# Side chains at the interface of a nanobody and a PTS IIA protein

The target is the IIA component of a glucose-subfamily phosphotransferase system (PTS) from Atopobiaceae.

Target sequence: MGLFDRMKRGKKGVDERGEALVVKAPASGTVVRMEDLPDPVFAGGMMGRAVGIRPECGEVFAPVDGTILAAMPHAFGLACEDGVEVIVHVGVDTVEMKGDGFDVKVKKGQTVKAGSALVAFDRDKVAKAGYDDTVIMAVSNSGDLEEQGRRVKVAEAENVEVGDTLITVAR

Starting nanobody (VHH): QLQLVESGGGLVQAGGSMRLSCAASGSLLFQITGWHRQAPGKQRELVAAIFNSRTKYDDSVKGRFTISRDNTKNTVYLQMNSLKVEDTAVYYCARTHVLDRGLEYWGQGTQVTVSS

Predicted starting complex, target first:
Amino acid sequence: MGLFDRMKRGKKGVDERGEALVVKAPASGTVVRMEDLPDPVFAGGMMGRAVGIRPECGEVFAPVDGTILAAMPHAFGLACEDGVEVIVHVGVDTVEMKGDGFDVKVKKGQTVKAGSALVAFDRDKVAKAGYDDTVIMAVSNSGDLEEQGRRVKVAEAENVEVGDTLITVAR
Amino acid sequence: QLQLVESGGGLVQAGGSMRLSCAASGSLLFQITGWHRQAPGKQRELVAAIFNSRTKYDDSVKGRFTISRDNTKNTVYLQMNSLKVEDTAVYYCARTHVLDRGLEYWGQGTQVTVSS
Repeated sequence: MGLFDRMKRGKKGVDERGEALVVKAPASGTVVRMEDLPDPVFAGGMMGRAVGIRPECGEVFAPVDGTILAAMPHAFGLACEDGVEVIVHVGVDTVEMKGDGFDVKVKKGQTVKAGSALVAFDRDKVAKAGYDDTVIMAVSNSGDLEEQGRRVKVAEAENVEVGDTLITVAR
Repeated sequence: QLQLVESGGGLVQAGGSMRLSCAASGSLLFQITGWHRQAPGKQRELVAAIFNSRTKYDDSVKGRFTISRDNTKNTVYLQMNSLKVEDTAVYYCARTHVLDRGLEYWGQGTQVTVSS
């Protein structure tokens, strides 16, 4: 009844023994590795463990259950109850558009569920303004989490749809 | 309105140590906190910065200064060791929001004087 039985029961065992927090894809599209991100600050890891999505459409969704602690037309900061902090940043240098083409669906202080709409944006307007529309997601406190023994992993998928597992954080 | 309050400055002999504190009235979430200094007749310069567990130091202070934070107290510290006369300056705490990099908050500054 020992280890072998626990291995059988733990076949999906990471979730069953210490449930990893799932950070879901906030957009559908092609995955961009952190080192290939077109934003040097995110690519360099200053904002934590990051991943990008070249989006197929202009709809961006909450990747986790949590509270909106910062909401701008192009960028959102979320805090989860599990102590995980997530940034969703729509495009590169898109702060310079001053919200033009962005329809924000949430407010600071709002509680959201994963899959709730964050923003709808006009991809044609972003392209005409000369900006890259890559959606960047980061676990902004990933360094602190790893110091606590909580591993942060990015899925190895090349493509994702909204709601797919993209980052996991050990509990 | 975010308020930043520096403390810990004063007079210290060369080779000594001092710890500066920067207490914030609100959460440090999504905030880069930095220490800057301005010596007489010089421009203000970044000394050290922290965002979560990521730190950055000016070359002149590497190995001597350590920036750290305590999220439960919303406080950032600058531990200054092996102080030199050229470290004499007014030290300022500053915060910048990572999602709105034009938004900055500054403390009033605290004088650090290193005597030989």

The site centres on target strands bearing hydrophobic Leu69, Met72, Phe76 and Ile87, along with acidic Glu85. The binder covers them with Leu29 and Phe30 from CDR1 and Leu99 and Asp100 from CDR3. Its CDR2 meets target Met46, Met47 and the stretch from Ser140 to Asp144. Numbering is sequential along each chain and follows no antibody scheme.

The structures are computed, and effects on binding are inferred from how their interfaces score, without measurement. Each step makes a replacement in the parent sequence, the best design so far.

## 1. G102R

With G102R in CDR3, predicted binding is improved. Gly102 has no lasting contact with the target, whereas arginine forms a salt bridge with target Glu96, and binder Asp100 now touches target Val95. The charge pair plausibly explains the gain, and Arg102 enters the parent sequence.

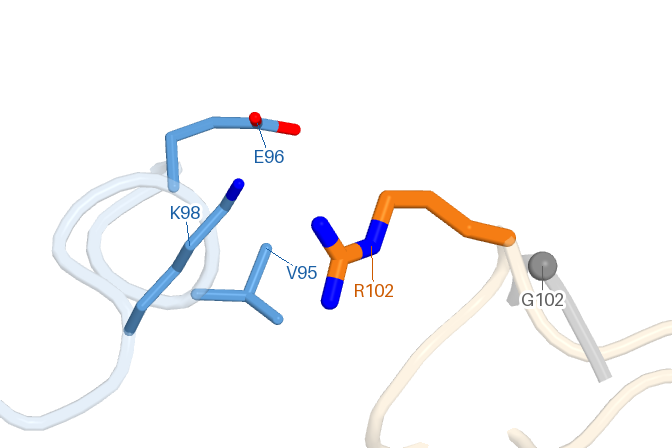
G102R near target Val95, Glu96 and Lys98, with the old side chain gray, the new one orange and target residues blue. Throughout, dashed lines are the polar contacts of just the one model drawn; some don't hold up in repeat predictions, and the text doesn't count them.

## 2. L99D

L99D in CDR3 is expected to reduce affinity sharply. Leu99 rests against target Met72, Ala75, Phe76 and Ile87, and its backbone hydrogen-bonds to target His74. The aspartate variant cannot be placed reliably, probably because burying a charge in this nonpolar patch is costly.

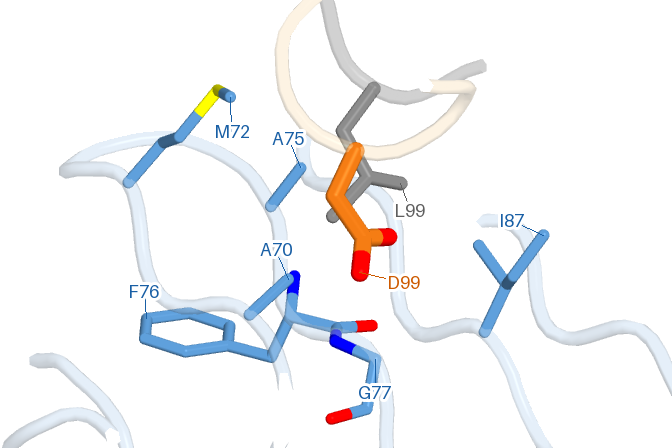
L99D laid onto the parent's pose, with target Met72, Ala75, Phe76 and Ile87.

## 3. R102F

R102F scores below the parent sequence. Phenylalanine lies against target Val95 and Glu96 but cannot form the salt bridge, and binder Asp100 loses Val95. Nonpolar contact seems a poor substitute for charge pairing here.

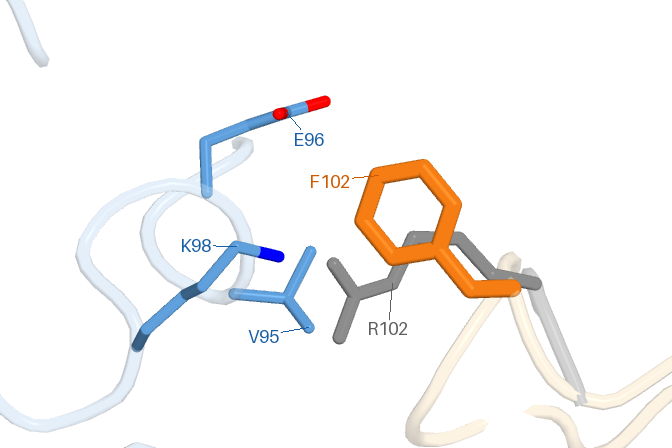
R102F beside target Val95, Glu96 and Lys98.

## 4. F30I

Predicted binding is greatly reduced by F30I in CDR1. Both side chains touch target Leu69, Gly77 and Ile87, and binder Leu99 even gains target Ala70, so the contacts do not explain the loss. A flat ring may fit this surface better than a branched chain.

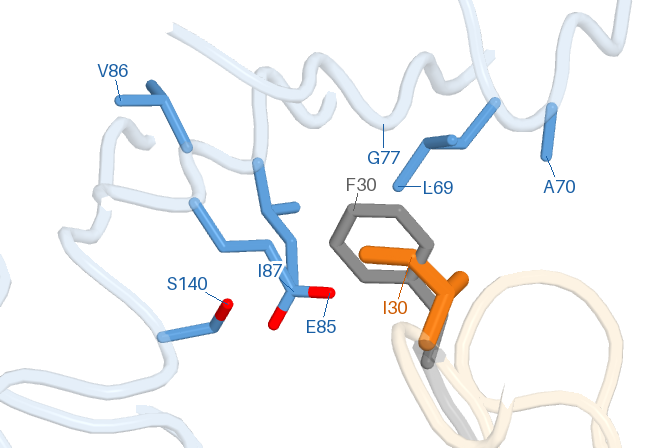
F30I among target Leu69, Gly77, Glu85 and Ile87.

## 5. R101I

The CDR3 replacement R101I scores far below the parent sequence. Arg101 forms a salt bridge with target Asp39 and leans on Val41, while the shorter, uncharged isoleucine finds no regular partner. Binder Phe51, Ser53 and Asp100 also lose contacts, suggesting a disturbance that extends to CDR2.

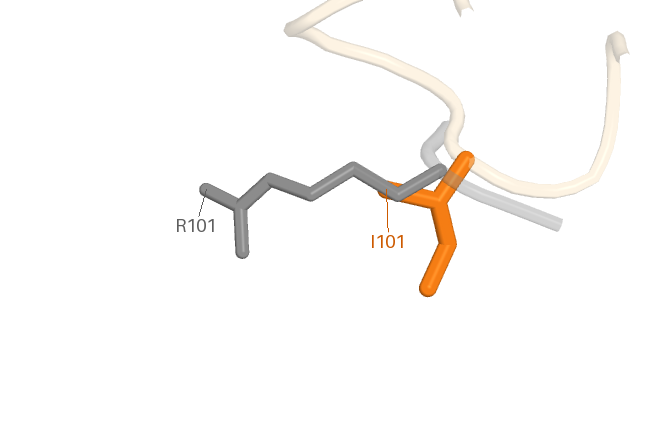
R101I with the old binder laid onto the new pose and no target residue close enough to draw.

## 6. R102W

R102W is expected to reduce affinity greatly. Tryptophan gives up the salt bridge to target Glu96 and only grazes Val95. Binder His97 and Asp100 lose target Met72 and Val95, respectively, so the bulky ring may also unsettle the loop.

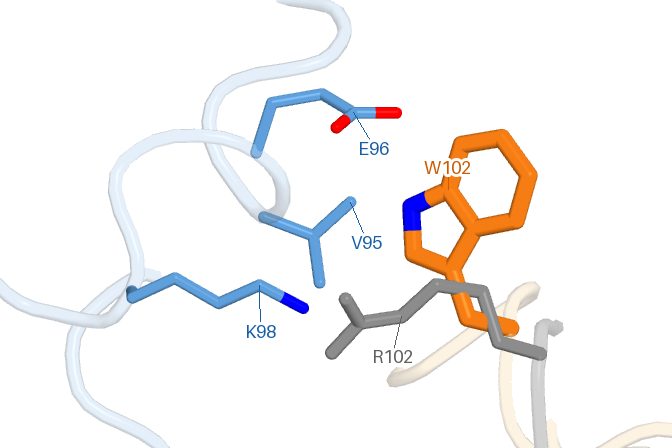
R102W near target Val95, Glu96 and Lys98.

## 7. D100S

With D100S in CDR3, predicted binding is reduced. Asp100 touches target Met72 and Val95, but serine keeps only Met72, which binder His97 no longer reaches. The loss of either length or charge could be responsible.

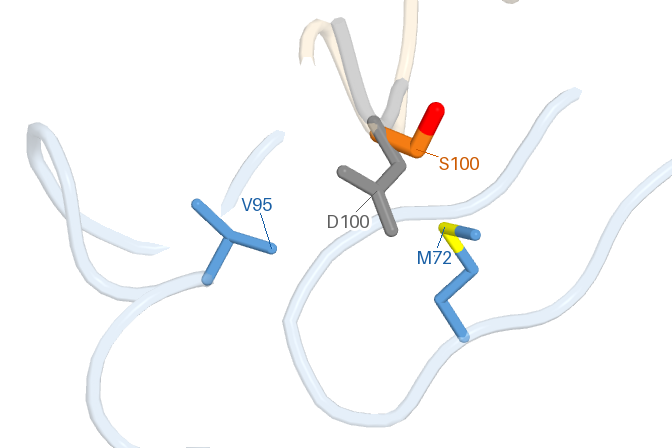
D100S with target Met72 and Val95.

## 8. V98L

V98L, also in CDR3, scores far below the parent sequence. Valine and leucine both meet target Met47, and binder Phe30 gains target Ala70, which leaves the drop unexplained. Perhaps the loop needs valine's compact, beta-branched shape.

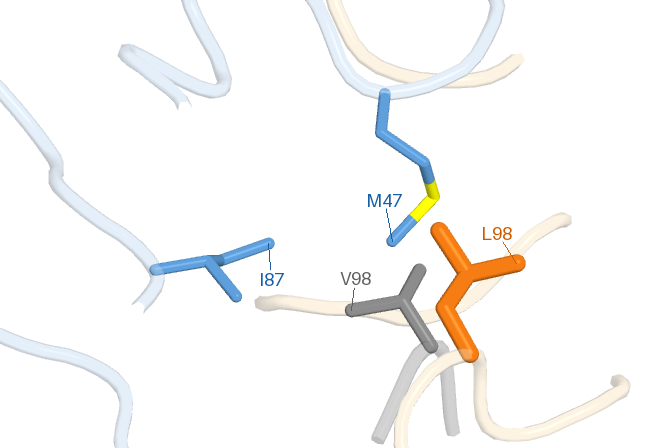
V98L beside target Met47 and Ile87.

## 9. D100W

D100W is expected to reduce affinity. Tryptophan keeps target Met72 and Val95 and adds His74, while binder His97 loses Met72. Since a smaller and a larger residue both fall short, aspartate's charge may matter more than the surface it covers.

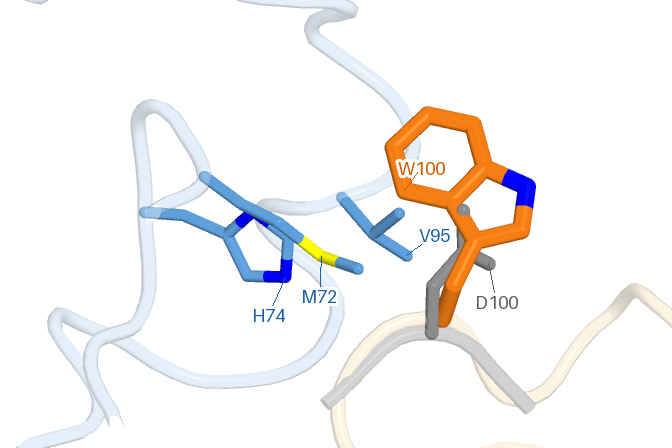
D100W with target Met72, His74 and Val95.

## 10. F30N

Predicted binding is reduced with F30N. The small, polar asparagine holds none of the ring's contacts with target Leu69, Gly77 and Ile87. Binder His97 and Leu99 also lose target Met72, although Arg102 adds packing against target Glu96. Leaving the hydrophobic patch uncovered is the likely cost.

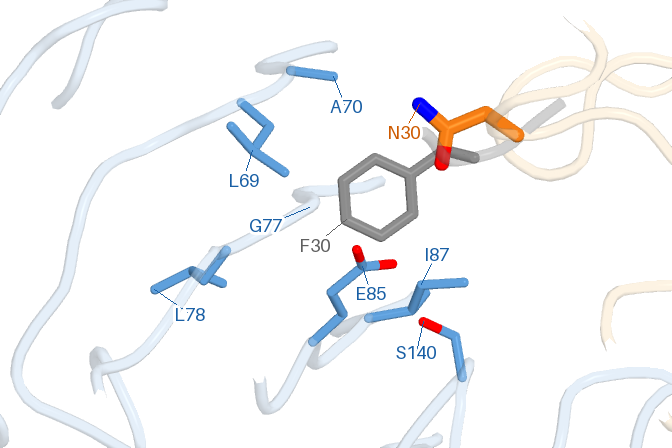
F30N near target Leu69, Gly77 and Ile87.

## 11. D100M

D100M scores below the parent sequence. Methionine touches target Met72 and Val95 just as aspartate does, so the contacts offer no reason. Like serine and tryptophan, it removes a negative charge that might help organize CDR3 beside binder Arg101 and Arg102.

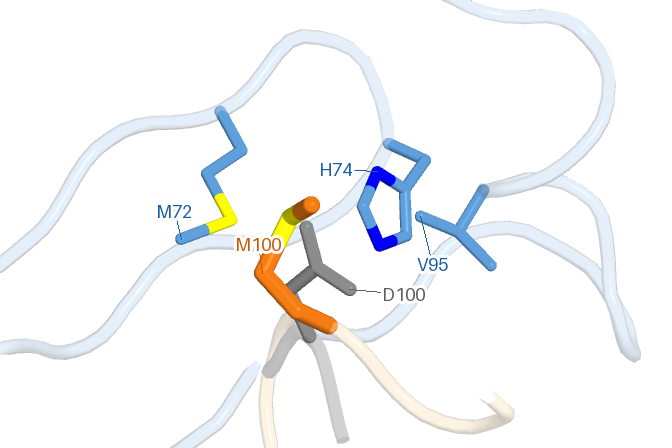
D100M near target Met72, His74 and Val95.

## 12. S53Y

In CDR2, S53Y is expected to reduce affinity. Ser53 sits against target Gly143, and its backbone hydrogen-bonds to target Asp144. Tyrosine touches Asp144 but loses both original interactions, suggesting that a small residue lets the backbone approach this helix.

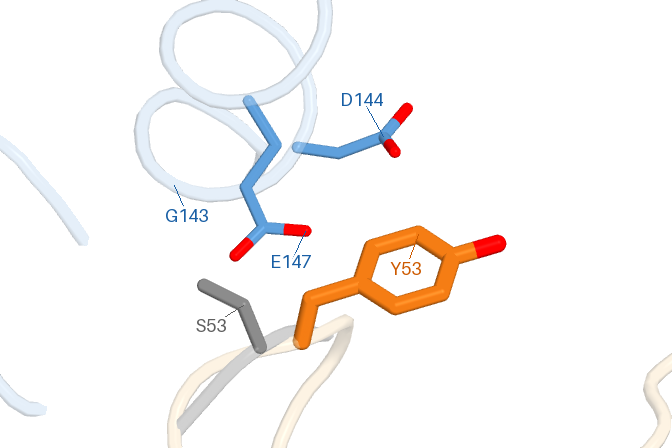
S53Y beside target Gly143, Asp144 and Glu147.

## 13. L29I

L29I in CDR1 is expected to enhance affinity. Leucine only brushes target Leu69 and Glu85, whereas isoleucine settles against both, and binder Phe30 gains target Val86. Branching nearer the backbone seems to improve the fit, even though binder Asp100 loses target Val95 and binder Arg101 loses its salt bridge to Asp39. The parent sequence now carries L29I/G102R.

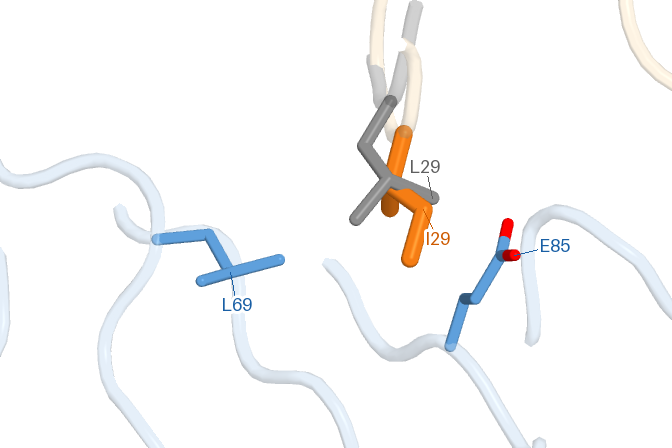
L29I with target Leu69 and Glu85.

## 14. N52L

With N52L in CDR2, predicted binding is sharply reduced. Asn52 hydrogen-bonds to the backbone of target Ser140 and touches Asn141, while the leucine variant yields no trustworthy binding arrangement. Leucine is similar in size but lacks the amide, which points to the hydrogen bond as important.

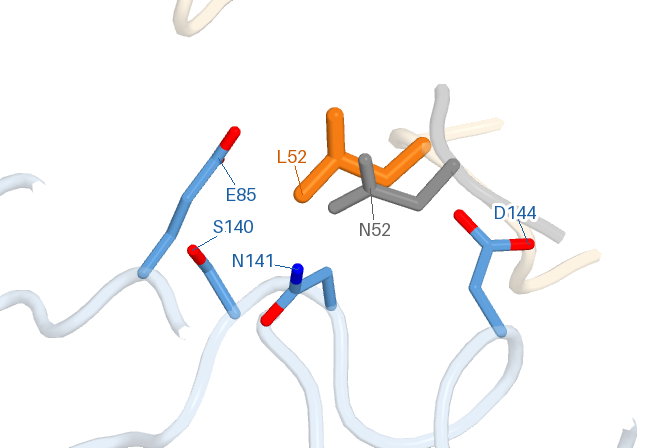
N52L near target Glu85, Ser140, Asn141 and Asp144.

## 15. N52Y

N52Y scores below the parent sequence. Tyrosine trades the hydrogen bond to target Ser140 for one to Glu85 and lies against Ser140, Asn141 and Asp144. Binder Phe51 and Ser53 gain interactions, but Ile29 and Phe30 both lose target Glu85, and Phe30 loses target Leu78. The new CDR2 contacts appear to come at CDR1's expense.

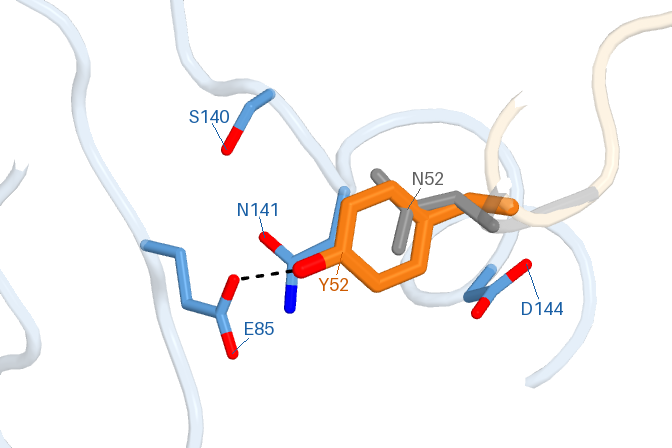
N52Y among target Glu85, Ser140, Asn141 and Asp144.

## 16. S53L

Predicted binding is reduced by S53L. Leucine touches target Gly143, Asp144 and Glu147, and binder Arg102 regains a salt bridge to target Glu96 that has lapsed in the parent. As with tyrosine, however, the backbone hydrogen bond to Asp144 disappears, and the gains apparently do not compensate.

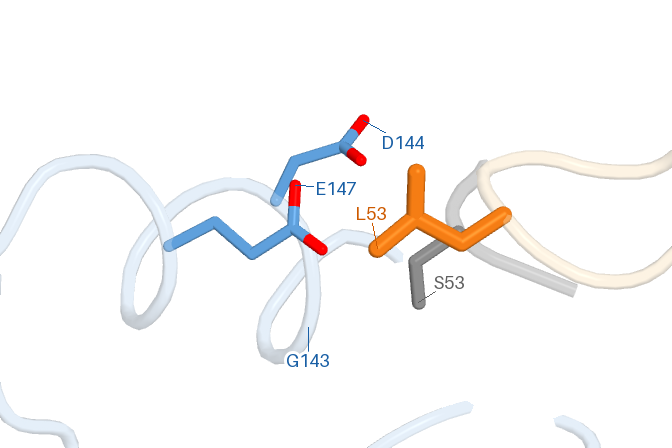
S53L beside target Gly143, Asp144 and Glu147.

## 17. V98W

V98W is expected to reduce affinity severely. Valine rests on target Met47, but with tryptophan the complex cannot be modelled with confidence. Together with V98L, this suggests little room for a larger side chain.

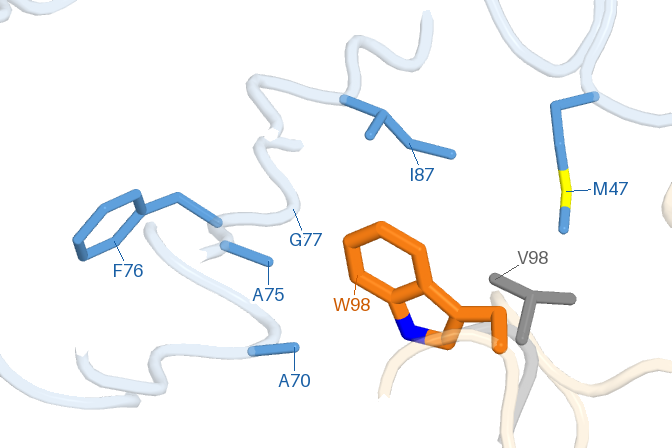
V98W with target Met47, Phe76 and Ile87.

## 18. E104R

E104R in CDR3 scores above the parent sequence and is kept. Neither residue is in consistent contact with the target, though binder Arg101 gains target Met47. The benefit is presumably indirect: reversing the charge may shift the loop or better complement the target's acidic groups.

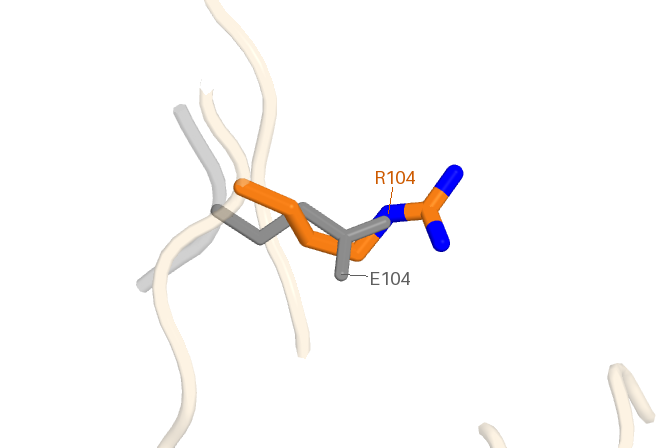
E104R, with no target residue near enough to be shown.

## What the target wants from a binder

The best design, L29I/G102R/E104R, scores far above the starting nanobody, and its interface is predicted with moderate confidence.

Final sequence: QLQLVESGGGLVQAGGSMRLSCAASGSLIFQITGWHRQAPGKQRELVAAIFNSRTKYDDSVKGRFTISRDNTKNTVYLQMNSLKVEDTAVYYCARTHVLDRRLRYWGQGTQVTVSS

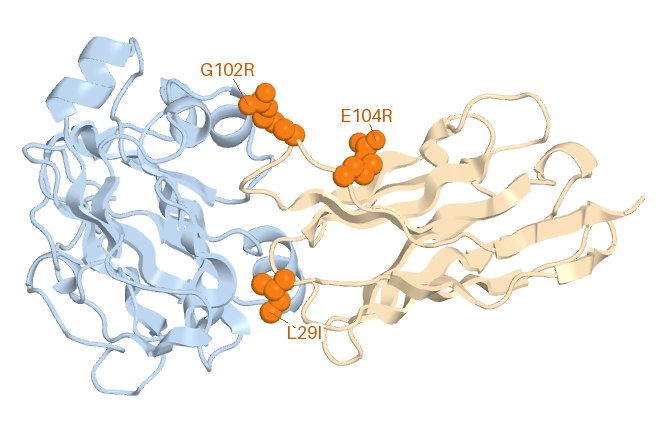
The final complex, with the target pale blue, the binder pale orange and the side chains of L29I/G102R/E104R as orange spheres.

The predictions favor a hydrophobic core over the target's strands: an aromatic ring at binder position 30, leucine at 99 and isoleucine at 29. Binder Phe51 and compact Val98 cover target Met47. In CDR2, they favor Asn52 and small Ser53, which preserve hydrogen bonds to target Ser140 and Asp144.

In CDR3, the models prefer aspartate at 100 and arginine at 101, 102 and 104. The salt bridges to target Asp39 and Glu96 are absent from the final model, so general charge complementarity may matter more than any fixed pair.

The predictions argue against a negative charge at binder position 99, added bulk at 53 or 98, loss of the ring at 30 or the amide at 52, and hydrophobic residues at 100 to 102. Extra contacts alone do not ensure better predicted binding.